Reshaping a nanobody against a bacterial glutaredoxin

The surface this nanobody covered on bacterial glutaredoxin, a small redox protein, ran from an exposed loop across a short strand to the helices near the end of the chain. It mixed aromatic and aliphatic side chains with several acidic ones. Nothing was tested at the bench: all structures and binding outcomes here were computed.

Target sequence: MQRDLEKVLQSIDEDVKKHPVILYMKGTKLMPVCGFSSQVIAVLNSLGIDFETRNILDDEDLRAAIKVYSDWPTLPQLYVNAEFVGGCDIVIELFESGELEQIISKQSV

Starting nanobody: QVQLVESGGGLVQAEGSLRLSCLVSGDVPKKGLMGWYRQAPGKQREFVARILWTGWTSYADSVRGRFTISKDNSKKTLYLQMGSLQPEDTAVYYCRLFTPDDYWGQGTQVTVSS

Predicted complex (target, then binder):
């Protein structure tokens, strides 16, 4: 890790607070590189919501820092209203139950 | 390996209260979906309540306002506070942890008499 970890963590914190829905992923929104990232993209698209993405394959310091920030070891990572919600399997579980849409809209289920 | 053990069930009169506990033991991931489900005689298992590690909670419509899910991370315990109990709440109550591995407890019987 070449950059100051604390500065990268602060940048992540600012990003997740700035964007209501942000996905840290392998690849880009238009060209996801892995099946897990692609599945989360598909879920978010099916809900018809706007979201931001960050491609961790372009930035090894970000890739390492995001795992520390969330205390979660894998990608993708979905953040909603500045809170880590989960990786692919958790996101799919919440989507199938209808809870993900409620979390994003800030409505209780 | 992860184990879930429910306790706190029993017989209670209608309008009464019970508090269920679920002790989670073993090599437990820090983040997972924790929740309660129930199965009444002759019925399918149904969702009751869920809590995320963020503190976000959800409830089945049939229990909203009467039941409260909570957790104590230091005790590795999930709770279900059940108030205003009715005979239709009679069921075996199950604790669930989804991580994405899927873990279930053995259940605890709740019986509400009229």
């Amino acid at each position: 890790m070449q950059r100051d970890l604390e500065k990268v963590l602060q940048s992540i914190d600012e990003d997740v607070k700035k964007h209501p829905v942000i996905l840290y992923m392998k690849g880009t929104k238009l060209m996801p590189v892995c099946g897990f990232s692609s599945q989360v993209i598909a879920v978010l698209n099916s809900l018809g919501i706007d979201f931001e993405t960050r491609n961790i394959l372009d930035d090894e310091d970000l890739r390492a820092a995001i795992k520390v920030y969330s205390d979660w070891p894998t990608l993708p990572q979905l953040y909603v209203n500045a809170e880590f919600v989960g990786g692919c399997d958790i996101v799919i579980e919440l989507f199938e139950s209808g809870e993900l849409e409620q979390i994003i809209s800030k409505q209780s289920v | 390996q992860v184990q879930l053990v429910e306790s706190g069930g029993g017989l209670v009169q209608a309008e009464g209260s019970l508090r269920l506990s679920c002790l989670v033991s073993g090599d437990v991931p820090k983040k997972g979906l924790m929740g309660w489900y129930r199965q009444a005689p002759g019925k399918q298992r149904e969702f009751v309540a869920r809590i995320l590690w963020t503190g976000w909670t959800s409830y089945a419509d049939s229990v909203r306002g009467r039941f409260t899910i909570s957790k104590d991370n230091s005790k590795k315990t999930l709770y279900l506070q059940m108030g205003s109990l009715q005979p239709e709440d009679t069921a075996v109550y199950y604790c669930r942890l989804f991580t994405p591995d899927d873990y279930w407890g053995q259940g605890t019987q709740v019986t509400v008499s009229s």

Residues are numbered sequentially along each chain, not by an antibody scheme. At the start, the nanobody's CDR1 reached from the target's loop around Trp72 to the helix bearing Ile90, Glu93 and Leu94. CDR2 covered the target's Phe84 strand and Glu99 helix, while CDR3 lay against Asp89, Ile90 and Glu93. Mutations always refer to the nanobody, and each candidate was built on, and compared with, the best design so far.

The first candidate, L33K, ranked far worse. Leu33 in CDR1 had rested against the target's Ile90, Glu93 and Leu94, and with lysine the complex could not be placed reliably. Despite the nearby acid, a charge probably suited this largely greasy spot poorly.

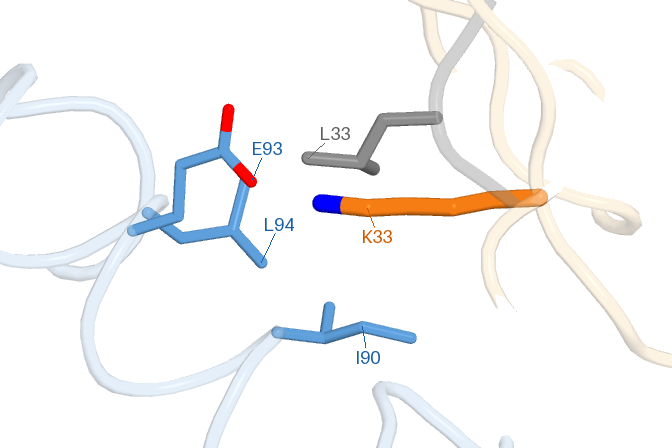
L33K beside target Ile90, Glu93 and Leu94, with the old side chain gray, the new one orange and target residues blue. Dashes in these pictures mark polar contacts in a single prediction; the text follows the consensus of the predictions, so the two can differ.

W53N was predicted to be harmful. Trp53 in CDR2 had covered the target's Phe84, Val85, Gly86 and Ile90, a patch that a small polar asparagine would struggle to shield. No dependable binding arrangement emerged.

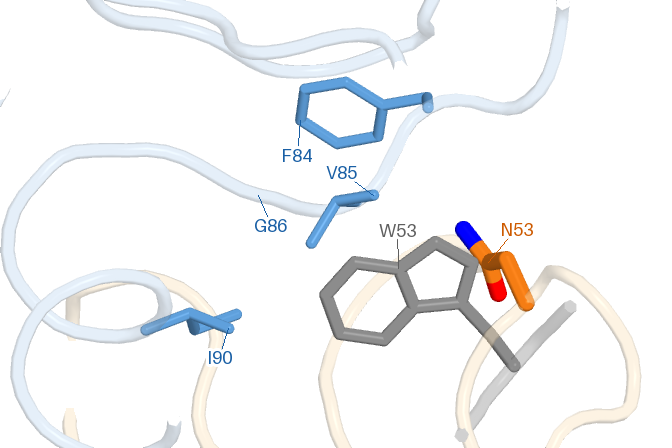
W53N with target Phe84, Val85, Gly86 and Ile90.

With R96E+F98T in CDR3, predicted binding was reduced. Arg96 had formed a salt bridge with the target's Glu93, and Phe98 had leaned on Ile90 and Glu93. The new pose was uncertain; charge repulsion, lost hydrophobic surface or both could have been responsible.

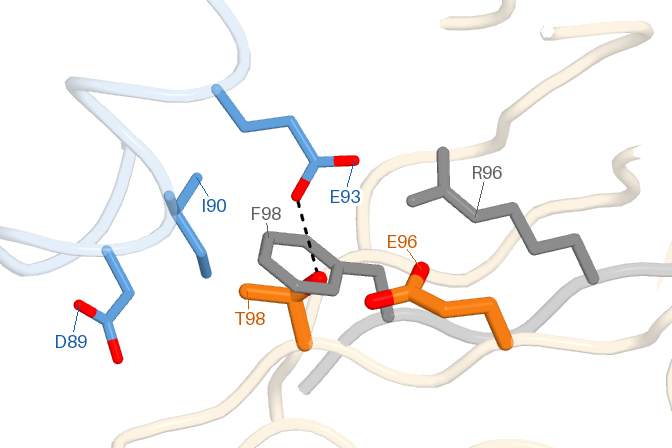
R96E+F98T near target Asp89, Ile90 and Glu93.

K31R+W56L ranked worse. Lys31 in CDR1 had hydrogen-bonded to the backbone of target Ser70 and lain against Trp72 and Phe84, while Trp56 in CDR2 had covered target Glu99, Gln102, Ile103 and Ser108. Without a trustworthy pose, the effects of the broader arginine and the smaller leucine could not be separated.

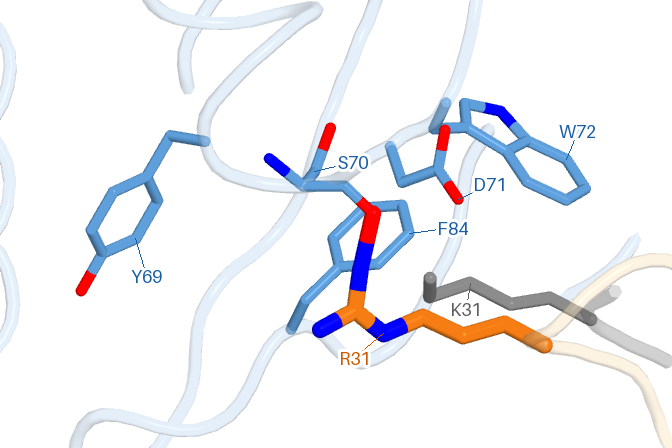
K31R near target Ser70, Trp72 and Phe84.

W53M was computed to be unfavorable, and it left the docking uncertain. Methionine is hydrophobic, yet like asparagine it fell short of tryptophan, suggesting that the target's Phe84 patch preferred a broad, flat ring.

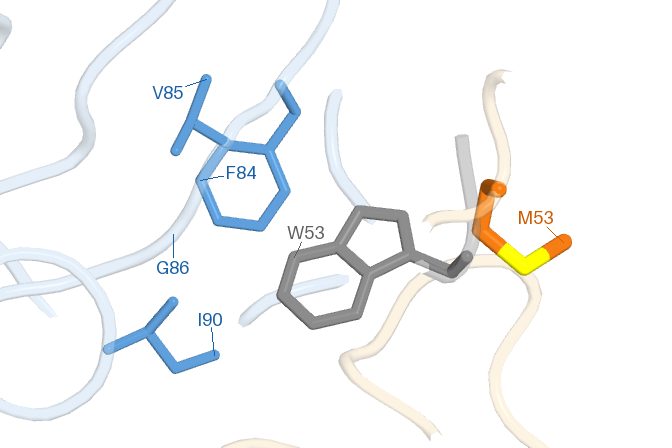
W53M with target Phe84, Val85, Gly86 and Ile90.

The modelled interface improved with S58N+R96Q, which became the best design so far. Asn58 in CDR2 touched target Glu99 as serine had, while Gln96 gave up the salt bridge to Glu93 and found no lasting partner. Leu52 also lost touch with target Leu94, and Trp56 with Gln102. These contacts did not explain the gain.

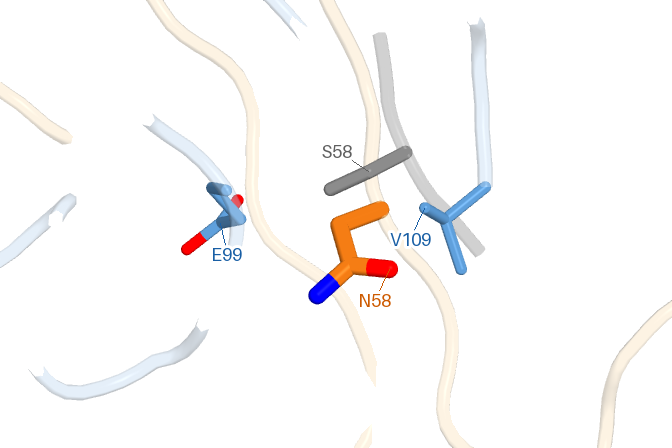
S58N near target Glu99 and Val109.

P29S+Q96R+F98L ranked far better and was carried forward. Ser29 in CDR1 reached the target's Trp72, where proline had made no stable contact. Arg96 restored the Glu93 salt bridge, and Leu98 met target Asp89, Ile90 and Glu93 just as phenylalanine had. Elsewhere, Lys31 settled against target Ser70 and Leu52 against Val85 and Leu94, while Lys30 lost its salt bridge to Asp71 and Pro100 left Asp89. The loops may have seated more comfortably, but no single mutation could take the credit.

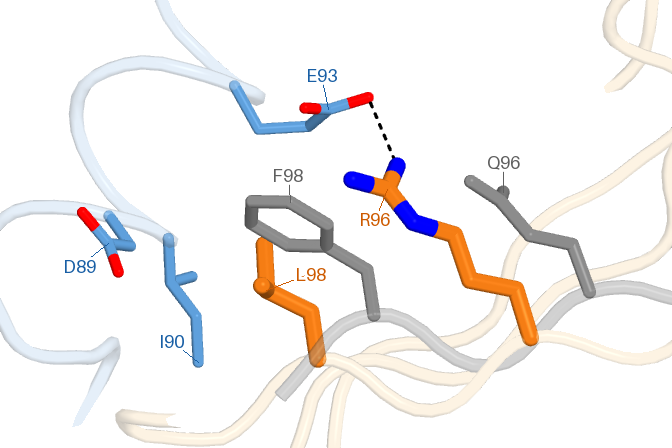
Q96R+F98L beside target Asp89, Ile90 and Glu93.

W56R left predicted binding essentially unchanged and was not kept. Trp56 had hydrogen-bonded to target Glu99 and touched Gln102 and Ile103; arginine retained only Ile103. Leu52 also slipped off target Val85, and Thr54 off Glu83. Tolerance of these losses suggested that tryptophan was not essential here.

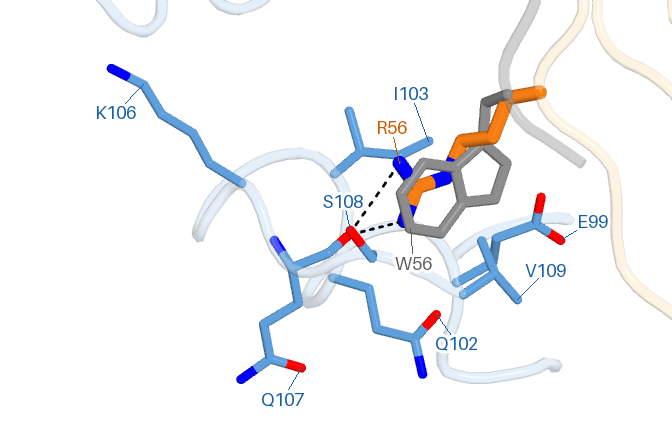
W56R near target Glu99, Gln102 and Ile103.

L52I in CDR2 was predicted to be helpful and became the best design so far. Leucine had touched target Val85 and Leu94, whereas isoleucine held only Leu94, and nearby Thr54 picked up Val85. Branching closer to the backbone may have let the loop fit this hydrophobic patch more neatly.

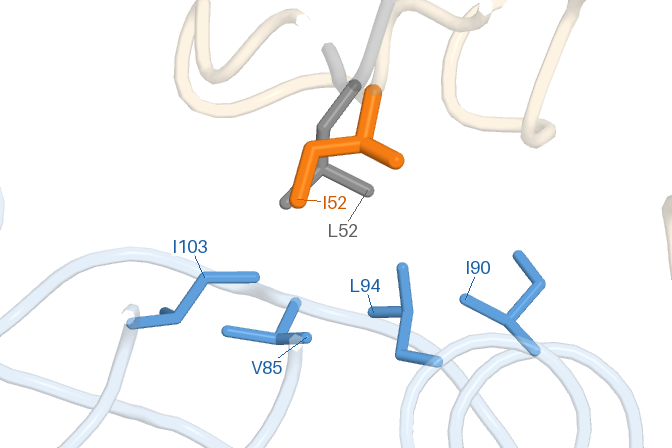
L52I among target Val85, Ile90, Leu94 and Ile103.

With K31Y, the modelled interface deteriorated sharply. Tyrosine preserved contact with target Ser70, Trp72 and Phe84 and added Asp71, but lost lysine's hydrogen bond to the Ser70 backbone. Trp53 gained a hydrogen bond to the backbone of target Phe84, while Thr54 lost Val85 and Trp56 its bond to Glu99. The site probably favored lysine's slender chain and charged tip.

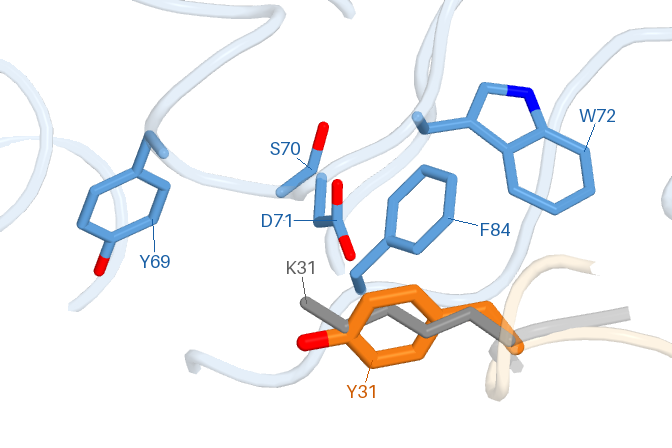
K31Y beside target Ser70, Asp71, Trp72 and Phe84.

T54H+N58Y+L98R was computed to be strongly unfavorable. Thr54 had touched target Glu83 and Val85, Asn58 had by now a hydrogen bond to Glu99, and Leu98 had sat against Asp89, Ile90 and Glu93. All the replacements were larger and may have crowded the interface, though no reliable pose was available to show it.

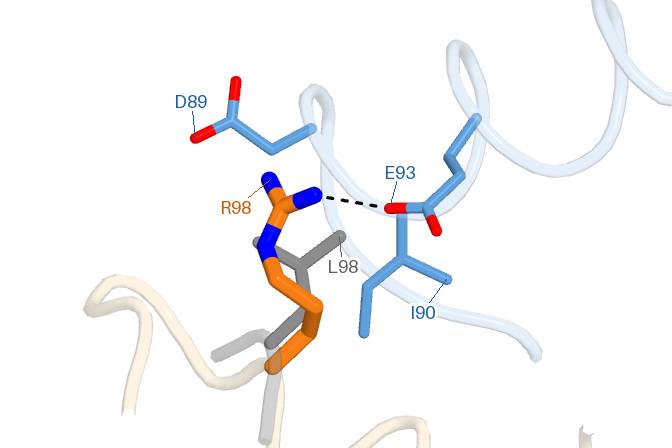
L98R near target Asp89, Ile90 and Glu93.

Predicted binding was greatly reduced by L33F+N58R+T99D. Phe33 kept leucine's partners, Arg58 exchanged a hydrogen bond with target Glu99 for a salt bridge, and Asp99 in CDR3 pressed on target Trp72, which threonine had only grazed. Ser29 gained target Asp71, and Trp53 a bond to the Phe84 backbone. However, Lys31 lost target Trp72, Ile52 lost Leu94 and Thr54 lost Val85, so the new contacts may have come at the expense of the surrounding fit.

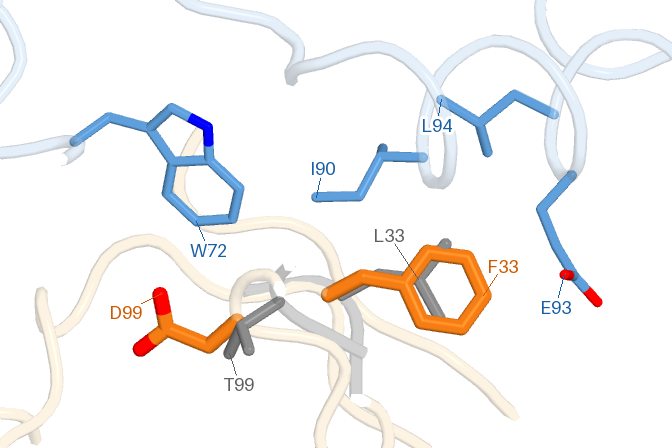
L33F+T99D near target Trp72, Ile90, Glu93 and Leu94.

G32Y+I52F+W56N ranked far worse and gave no convincing pose. Gly32 in CDR1 had only brushed target Trp72 and Ile90, Ile52 had rested on Leu94, and Trp56 had engaged Glu99, Gln102, Ile103 and Gln107. The added rings may have lacked room, and asparagine offered much less surface than tryptophan.

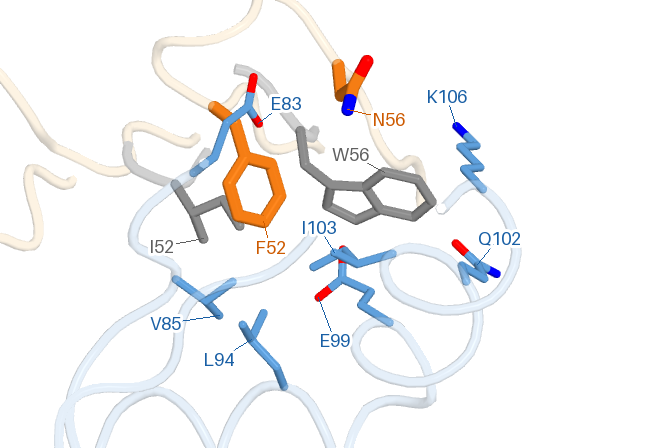
I52F+W56N near target Val85, Leu94, Glu99 and Ile103.

R50K in CDR2 was predicted to be harmless but brought no gain, so arginine stayed. Arg50 had formed salt bridges with target Glu93 and Glu99. Lysine kept only the Glu99 bridge, and Leu33 lost contact with target Glu93 and Leu94. A positive charge near Glu99 was apparently enough.

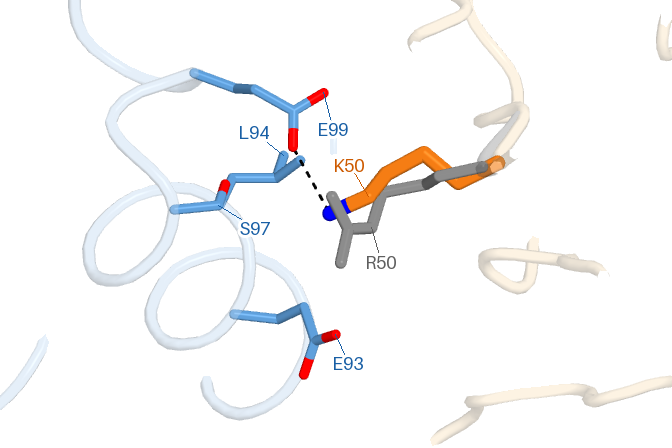
R50K beside target Glu93, Leu94, Ser97 and Glu99.

The modelled interface deteriorated badly with G32L+W53F+P100Y, and its geometry became uncertain. Trp53 had lain against target Phe84, and Pro100 in CDR3 against Trp72, Pro73 and Thr74. A smaller ring at position 53, added bulk at 32 or the loss of proline's rigidity could each have contributed.

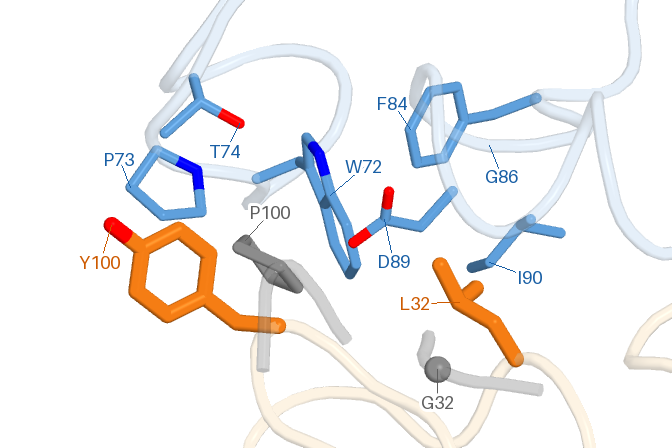
G32L+P100Y near target Trp72, Pro73, Thr74 and Ile90.

G32F+R50Y was computed to be highly unfavorable, with no credible docking. Tyrosine could not replace Arg50's salt bridges to target Glu93 and Glu99, and phenylalanine put a ring where glycine had no side chain. Either might have caused the drop.

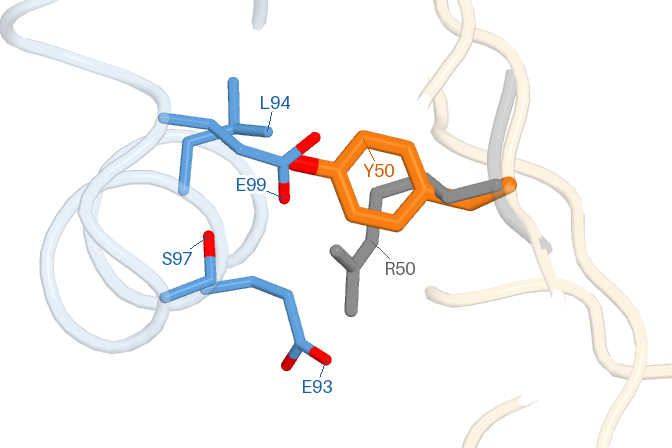
R50Y, laid onto the earlier design's pose, with target Glu93, Leu94, Ser97 and Glu99.

G32N+W53Y ranked far worse. Asn32 only skimmed target Ile90, while Tyr53 kept the Phe84 contact and added a hydrogen bond to its backbone. Meanwhile, Ser29 lost target Trp72, Leu33 lost Glu93 and Thr54 lost Val85. Every candidate replacing Gly32 fared very poorly, hinting that the loop needed glycine's small size or flexibility, although other mutations always came along.

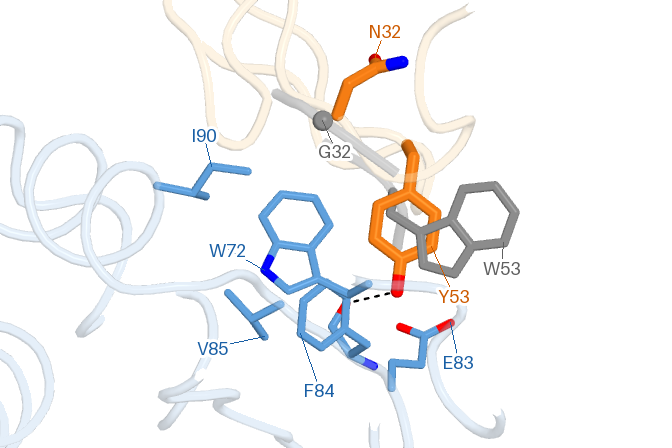
G32N+W53Y near target Trp72, Phe84, Val85 and Ile90.

The best design overall carried P29S+L52I+S58N+F98L, with position 96 back at its original arginine. It ranked far better than the start, and its interface was predicted with confidence.

Final nanobody: QVQLVESGGGLVQAEGSLRLSCLVSGDVSKKGLMGWYRQAPGKQREFVARIIWTGWTNYADSVRGRFTISKDNSKKTLYLQMGSLQPEDTAVYYCRLLTPDDYWGQGTQVTVSS

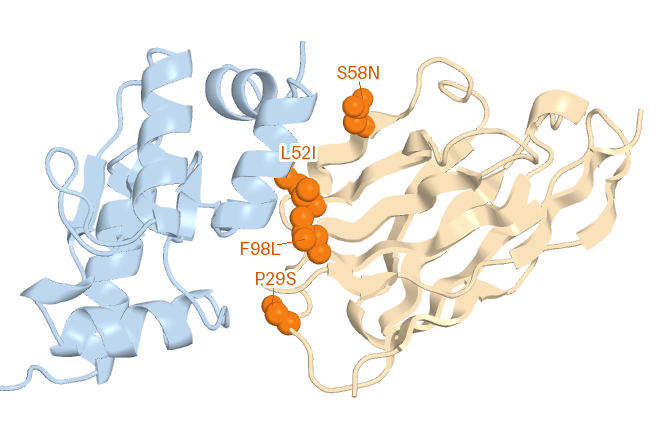
The final complex, with the target pale blue, the nanobody pale orange and side chains that differ from the start as orange spheres.

Against this target, the predictions favor a hydrophobic center with polar partners around it. On the nanobody, that means Leu33, Ile52 and Leu98 over the target's Ile90 and Leu94, and Trp53 against Phe84. The target's Trp72 loop is best met by Lys31, with Ser29 adding a hydrogen bond to the Asp71 backbone and Pro100 resting alongside. The target's Glu93 and Glu99 suit a positive side chain at nanobody position 50, supported by Arg96 and by hydrogen bonds from Tyr37, Trp56 and Asn58, although positions 56 and 96 allow some latitude.

The predictions argue against a charge at nanobody position 33, a non-aromatic residue at 53, tyrosine at 31 and, less certainly, any side chain at 32. They favor preserving the fit across all the loops over adding an isolated salt bridge or hydrogen bond.